Scientist: The target is a DUF4286 domain-containing protein from Bacteroidota: MIIYNVTIKVDWSIAEDWEKWMKEEYIPELLETGCFDKHQLVRLLQVDETEGPTYATQYYAPTLTKYDHYLQYYAPALRKKVTEKWGQKYVDFRTLMQVVE

The starting antibody Fv, numbered sequentially along each chain, is: VH: DVQLQESGPSLVKPSQTLSLTCSVTGDSIDTGGWSWIRKFPGNRLEYMGYVNEFGYTLYNPSLKSRISITRDTSKNQYYLDLNSVTTEDTATYYCANAVLVYWGQGTLVTVSA VL: DIVLTQSPATLSVTPGNSVSLSCRASQSISTDLHWYQQKSHESPRLLIKYASQRLSGIPSRFRGRGRGTRFRLSINSVETEDFGMYFCQQSNTDNLTFGGGTKLEIK

Here is the predicted structure of the unmutated complex.
């Protein structure tokens, strides 16, 4: 089991709209690719929130091949959707993790 | 337009290390994963392993003690090292992307005394 | 390892006729099976991903189907450029494996 983790800090000006959009539009569309079986959206506590809150979205793939299929066929369009909607009002960081238990 | 090209020696002696380079053009290698595959005489294909965009490697268990896949993002190249080769490692070696859609032309490597 | 068994090993066909190639997996692989064509002196070319999804630019005469352990590639009205080797490949595990191939040749 692979976790594709996206840590993202969003400006305060977009935080409420971004969270709603994630839940209602972006995450459902990403799950519809069939590359990931489940997700969770969390907010990081005890981090610097001067410029905005920080979240992590975790997507669970059964194999590295499913993740790589997402990168090849879906990630460019989905990532472009994020940049077109929110511009430079966020920064993100990606981590790939393996479940060991 | 992604293109891959293998390069390296066509002849390697038994017990030596087989070393190949894949040069990638049309995309940066740090945006995705990259694989090595070989085809033996008799048309049997074997997946050897890959390196992903974070530098994580995954190897075919049958090769795990002998194989190393590395990359150099500044040259946009990734590499295969296969240690302690025998004549049974004679094959055509292909580089490809992680989902095996884009392939190089292949390079025949013969292991012979 | 997941073993993929392709049959027949060789299939002779007159152009214009239709054929079906078989791939059987040693365990269920859901729809995680892909079909490649390889002509002489060429690299493998992906035709069908995930059992039935034709890649862009692949003619509609190529059709894939199957789930679980049994998969087929159909080629309706075989054309002369279709002759060559056909391989199935599974991605249900991260140790990717290929079938032994089917040679499609002119009768």
């Amino acid at each position: 089991m692979i976790i594709y983790n996206v840590t993202i800090k969003v400006d305060w000006s977009i935080a409420e709209d971004w969270e709603k959009w994630m839940k209602e539009e972006y995450i459902p569309e990403l799950l519809e690719t069939g590359c990931f079986d489940k997700h969770q959206l969390v907010r990081l506590l005890q981090v610097d929130e001067t410029e905005g809150p920080t979240y992590a979205t975790q997507y669970y793939a059964p194999t590295l091949t499913k993740y790589d299929h997402y990168l090849q066929y879906y990630a460019p369009a989905l990532r472009k959707k994020v940049t077109e909607k929110w511009g430079q009002k966020y920064v993100d960081f990606r981590t790939l993790m393996q479940v060991v238990e | 337009d992604v293109q891959l090209q293998e390069s390296g020696p066509s002849l390697v002696k038994p017990s030596q290390t087989l070393s190949l380079t894949c040069s990638v053009t049309g995309d940066s290698i740090d945006t995705g994963g990259w694989s090595w595959i070989r085809k033996f005489p008799g048309n049997r294909l074997e997946y050897m392993g890959y390196v992903n965009e974070f530098g994580y490697t995954l190897y075919n268990p049958s090769l795990k003690s002998r194989i190393s896949i590395t990359r150099d993002t500044s040259k946009n190249q990734y590499y295969l090292d296969l240690n302690s080769v025998t004549t049974e490692d004679t094959a055509t070696y292909y580089c490809a992307n992680a989902v095996l859609v884009y392939w190089g032309q292949g390079t025949l490597v013969t292991v012979s005394a | 390892d997941i073993v993929l068994t392709q049959s027949p090993a060789t299939l002779s066909v007159t152009p214009g006729n239709s054929v079906s190639l078989s791939c059987r997996a040693s365990q269920s692989i859901s729809t995680d099976l892909h079909w490649y064509q390889q002509k002489s002196h060429e690299s493998p070319r992906l035709l069908i991903k995930y059992a039935s999804q034709r890649l862009s630019g692949i003619p509609s005469r190529f059709r894939g189907r199957g789930r679980g352990t049994r998969f087929r590639l159909s080629i309706n009205s075989v054309e002369t450029e279709d002759f060559g080797m056909y391989f199935c490949q599974q991605s249900n595990t991260d140790n990717l494996t290929f079938g032994g191939g089917t040679k499609l040749e002119i009768k």

Colleague: All structures and binding outcomes here are computed predictions, not measurements.

Scientist: The first step changes E to D at VH position 53. The glutamate hydrogen-bonds to and rests against target Y67, near the like-charged D68. Does the variant outperform the starting design?

Colleague: Yes, it is predicted to, and becomes the incumbent. D53 keeps both Y67 interactions and adds target L71, while VH F54 gains target Y67 and T95. The shorter side chain probably eases repulsion from D68.

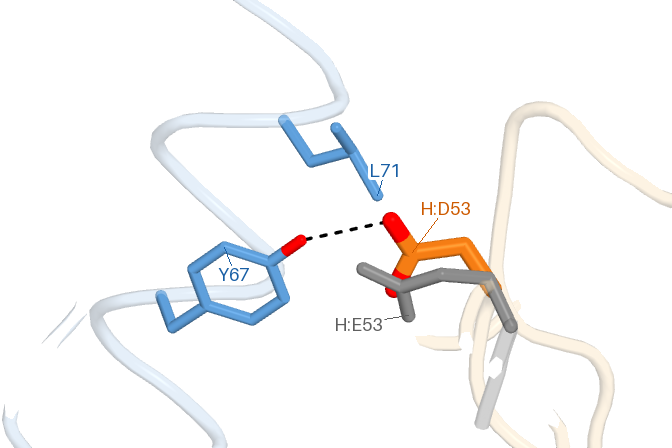
VH E to D at position 53 with target Y67 and L71; close-ups show old side chains gray, new ones orange and target residues blue. Here and below, any dashes link polar atoms that lie close in one sampled model; the discussion ignores those that don't recur across predictions.

Scientist: Next come L to M at VL position 55 and S to D at VL position 91. L55 grazes target Y73, and S91 lies against target T65. Do these improve or spoil binding?

Colleague: They improve predicted binding, and both carry forward. M55 still only grazes Y73, while D91 keeps T65 and adds packing and a hydrogen bond with target H69. That bond may help, though neither change is tested alone.

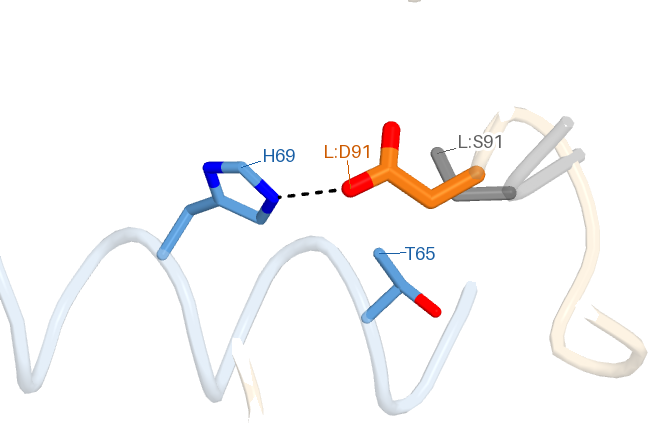
VL S to D at position 91, with target T65 and H69.

Scientist: Should I prioritize Y to V at VH position 50 with Y to I at VH position 102? Y50 packs against and hydrogen-bonds to target D68; Y102 brushes target Q72.

Colleague: No, predicted binding falls sharply. Neither replacement holds a steady contact, and VH N97 loses its hydrogen bond to Q72. These shorter, nonpolar side chains probably leave polar partners unsatisfied.

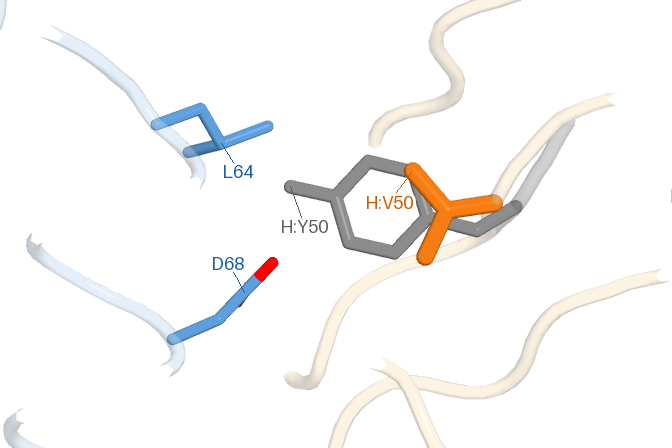
VH Y to V at position 50, with target L64 and D68.

Scientist: Is the incumbent improved by L to I at VH position 58 and K to I at VL position 49? L58 skims target L64, and framework residue K49 leans on target Y73.

Colleague: It appears not; modelled binding worsens. I58 now packs against L64 and I49 keeps Y73, so the contacts don't explain the decline.

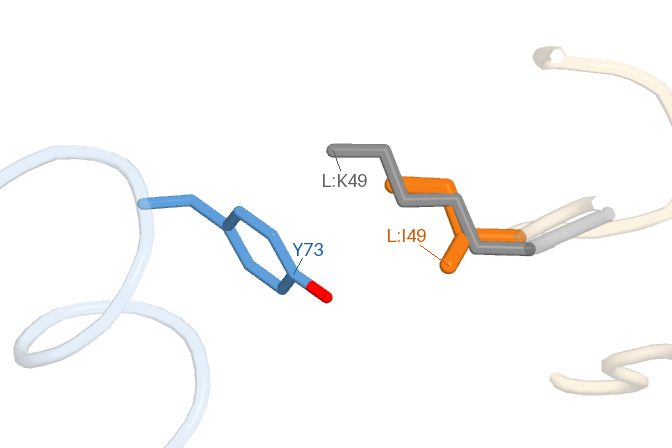
VL K to I at position 49, with target Y73.

Scientist: Which way does affinity shift with G to L at VH position 32 and Y to N at VL position 50? The glycine has no lasting contact; the tyrosine packs against and hydrogen-bonds to target H69.

Colleague: Upward, by prediction, making this the incumbent. L32 meets target L71 and VH V99 gains target Y73, while N50 only brushes H69. The added hydrophobic contact may outweigh the lost bond, but the two changes can't be separated.

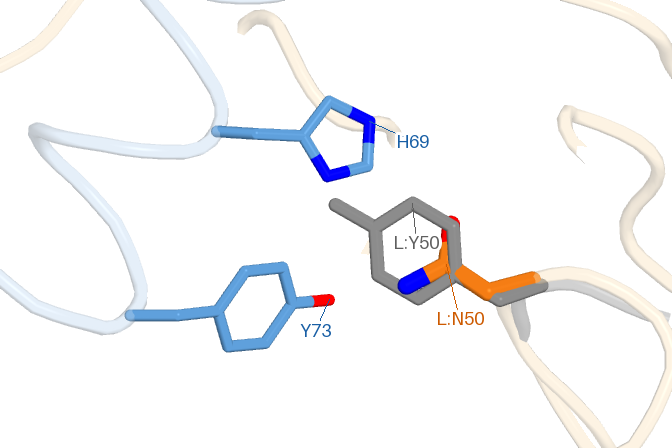
VL Y to N at position 50, with target H69 and Y73.

Scientist: Take D to G at VH position 53 and N to L at VL position 92. D53 holds target Y67 and L71, while N92 hardly reaches target T63. Does this variant beat the incumbent?

Colleague: No, it is predicted to do far worse. L92 stays marginal, G53 makes no steady contact, and VH F54 and V99 lose target T95 and Y73 respectively. Removing the aspartate plausibly loosens this part of the interface.

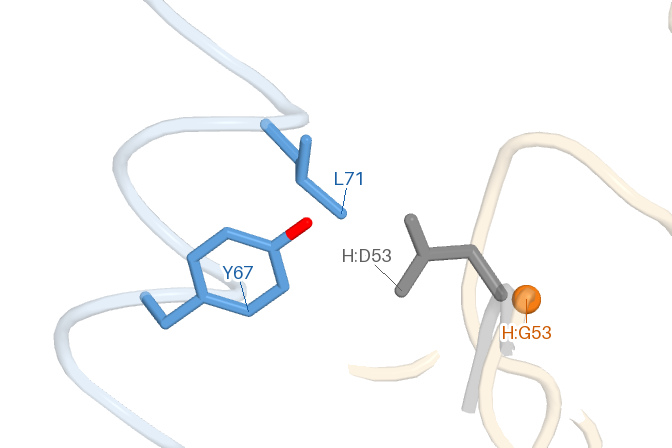
VH D to G at position 53, with target Y67 and L71.

Scientist: What about Y to R at VH position 50, the partner of target D68, and D to R at VH position 53, the partner of target Y67? Help or harm?

Colleague: Considerable harm is predicted. R50 forms a salt bridge with D68 and a hydrogen bond to target T65. But R53 gives up Y67 and L71 and approaches target R79, while VH F54 loses target Y67, R94 and T95. Repulsion and lost packing may outweigh the bridge.

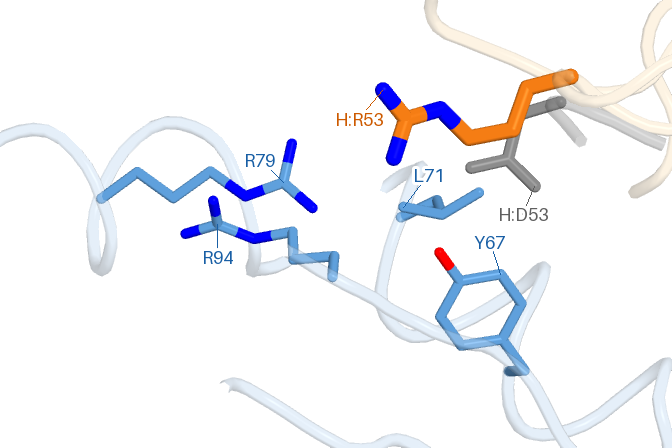
VH D to R at position 53, with target Y67, L71, R79 and R94.

Scientist: Should I favor V to I at VH position 101 with K to R at VL position 49? V101 lightly touches target Q72 and Y73, and K49 rests on Y73.

Colleague: There is no particular reason to; predicted binding is about level, and the incumbent stays. I101 packs against both residues and R49 keeps Y73, but VH V99 loses it. Contact seems merely redistributed.

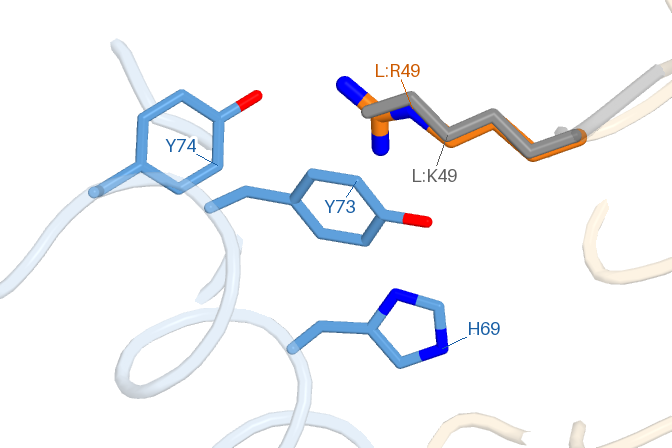
VL K to R at position 49, with target H69, Y73 and Y74.

Scientist: Is the binder improved by Y to W at VH position 50 and A to Y at VH position 98? Both old residues sit against target D68, with Y50 hydrogen-bonding to it.

Colleague: It appears not; computed binding is far worse. W50 keeps the bond and adds target L64, and Y98 hydrogen-bonds to target T65. However, VH D53 ends up near D68, and VL D94 loses target T63. Two larger rings may crowd the site and shift its neighbors.

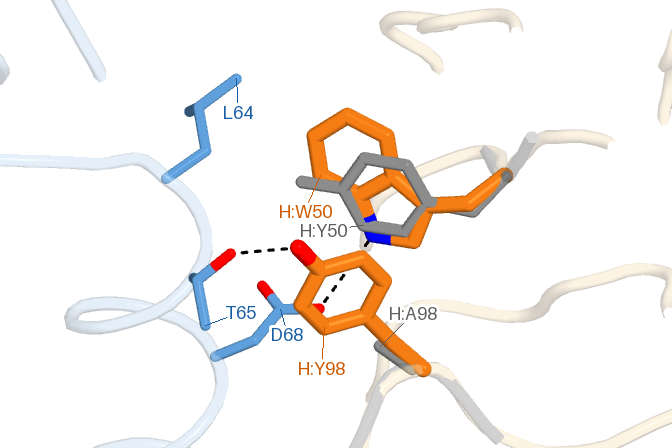
VH Y to W at position 50 and A to Y at position 98, with target L64, T65 and D68.

Scientist: Predict the direction for Y to M at VH position 50 and V to S at VH position 99. Y50 bonds to target D68, and V99 nestles against target D68, H69, Q72 and Y73.

Colleague: Affinity likely drops. M50 only skims D68, and S99 retains just Q72. Methionine cannot replace the hydroxyl's bond, and serine offers little nonpolar surface, so either could contribute.

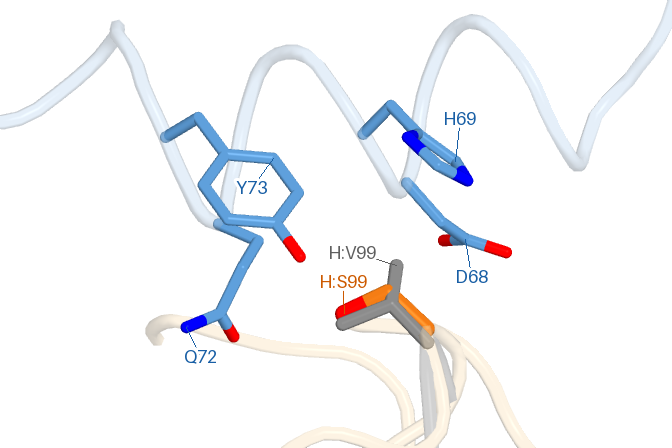
VH V to S at position 99, with target D68, H69, Q72 and Y73.

Scientist: Does N to S at VL position 50 outperform the incumbent? The asparagine just grazes target H69.

Colleague: No, predicted performance is on par, so N50 stays. Serine makes no steady contact, which suggests the asparagine's light touch contributes little.

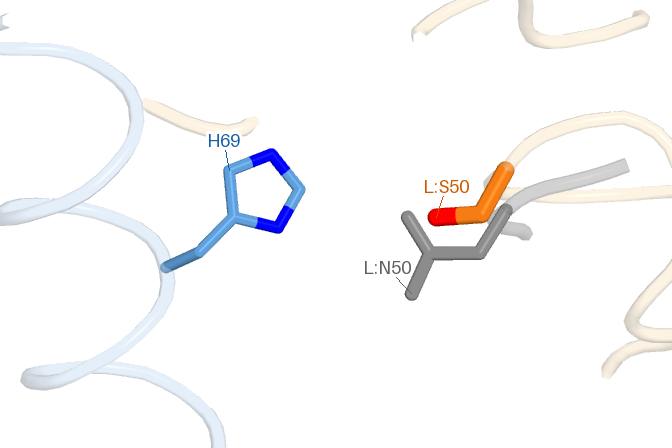
VL N to S at position 50, with target H69.

Scientist: Do Y to R at VH position 50 and D to Q at VL position 94 improve or spoil binding? Y50 holds target D68. D94 packs against target T63 and L64, hydrogen-bonding to the L64 and T65 backbone and the T65 side chain.

Colleague: They spoil it badly in the predictions. R50 again bridges to D68, but Q94 merely brushes L64. Aspartate is well suited to capping the exposed backbone NH groups at the start of a helix, and longer, neutral glutamine probably cannot take over. The arginine may share the blame.

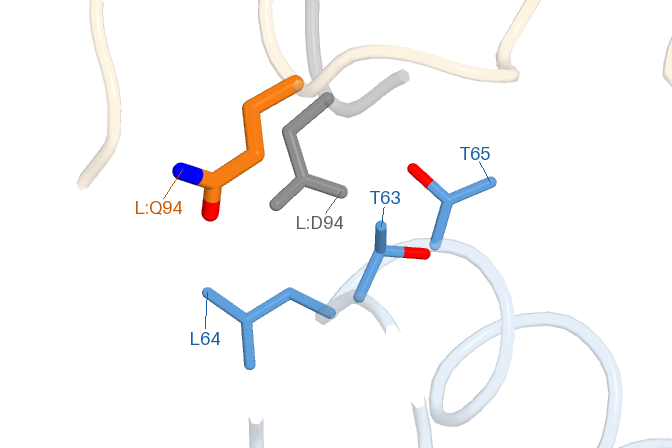
VL D to Q at position 94, with target T63, L64 and T65.

Scientist: Should I prioritize Y to S at VH position 50 alone, replacing the ring and hydroxyl that meet target D68?

Colleague: No, predicted binding falls. Serine loses steady contact, although VH L58 gains target L64. This isolates the tyrosine's contribution: serine has a hydroxyl too, but apparently lacks the reach and packing surface.

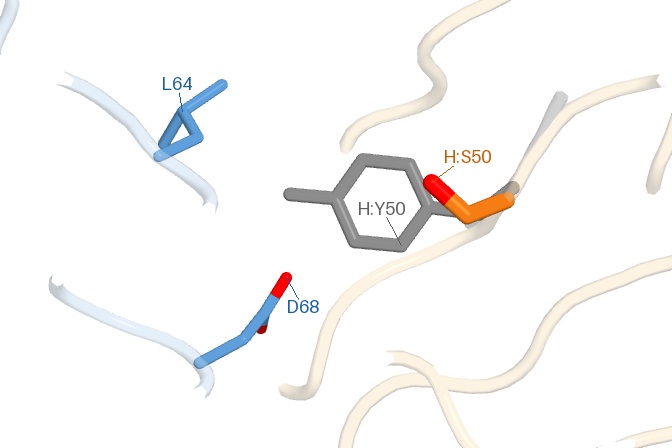
VH Y to S at position 50, with target L64 and D68.

Scientist: Is the incumbent improved by N to T at VH position 97? The asparagine hydrogen-bonds to target Q72.

Colleague: It appears not; modelled binding is much the same, so N97 stays. Threonine keeps the bond, and VH V101 settles against target Q72 and Y73. Either small polar residue seems adequate.

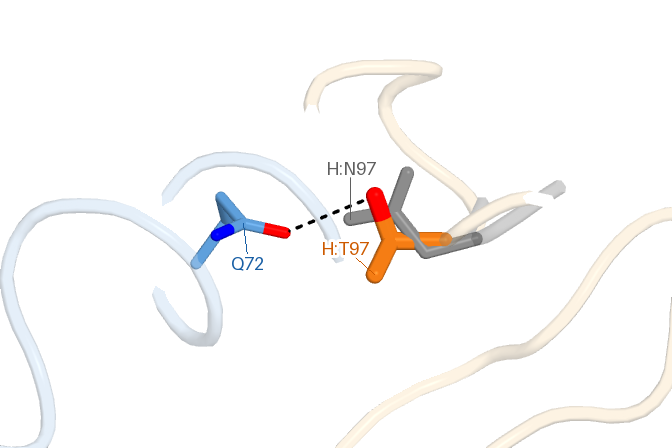
VH N to T at position 97, with target Q72.

Scientist: Where does affinity go with L to M at VH position 32 and Y to E at VH position 50? L32 lies against target L71, and Y50 bonds to target D68.

Colleague: Downward, by prediction. M32 only grazes target L71 and Q72, E50 puts a negative charge beside D68, and VH V99 loses target Y73. Repulsion and looser packing are both plausible causes.

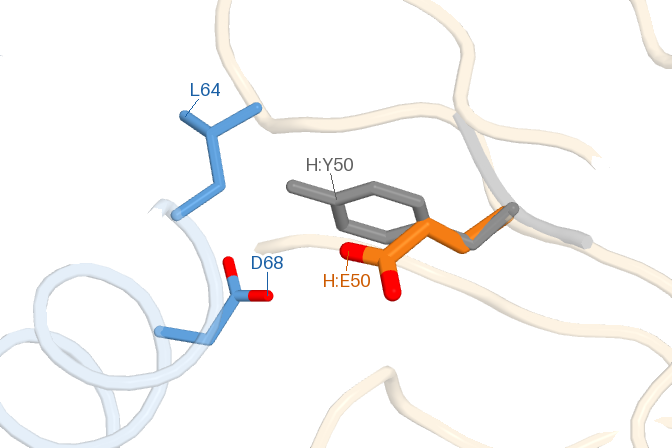
VH Y to E at position 50, with target L64 and D68.

Scientist: Which design is best overall?

Colleague: The incumbent from step five, with a confidently modelled interface and far better predicted binding than the start. It carries VH L32 and D53, and VL N50, M55 and D91: VH: DVQLQESGPSLVKPSQTLSLTCSVTGDSIDTLGWSWIRKFPGNRLEYMGYVNDFGYTLYNPSLKSRISITRDTSKNQYYLDLNSVTTEDTATYYCANAVLVYWGQGTLVTVSA VL: DIVLTQSPATLSVTPGNSVSLSCRASQSISTDLHWYQQKSHESPRLLIKNASQRMSGIPSRFRGRGRGTRFRLSINSVETEDFGMYFCQQDNTDNLTFGGGTKLEIK

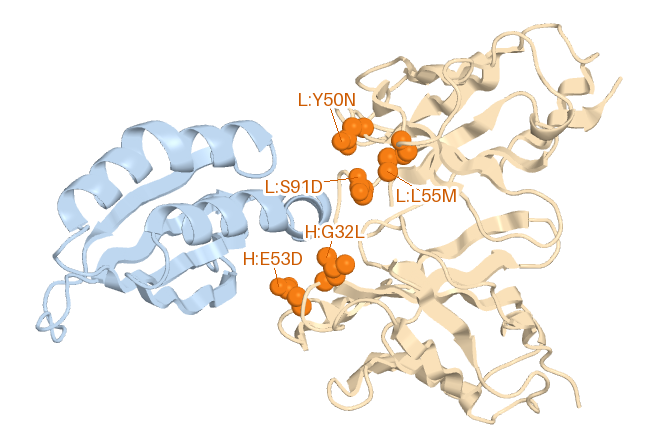
The final complex, with the target pale blue, the binder pale orange and side chains that differ from the start as orange spheres.

Scientist: What does this target want from a binder?

Colleague: The predictions favor a close fit along the target helix from L64 to Y73. That means tyrosine at VH 50 for D68, and aspartates at VH 53 for Y67, VL 91 for H69 and VL 94 for the helix's start. A small polar residue at VH 97 serves Q72. Nonpolar contact comes from VH L32 on L71 and VH V99 along the helix. VH F54 on the target's R94 to L96 strand, VH Y56 on L64 and the salt bridge from VL D32 to K66 persist, but are never varied.

The predictions argue against replacing VH Y50, even with a salt bridge on offer. With less certainty, because the changes come in pairs, they also disfavor like charges near target D68 or R79, extra bulk at VH 98, and giving up VH D53, VH V99 or VL D94.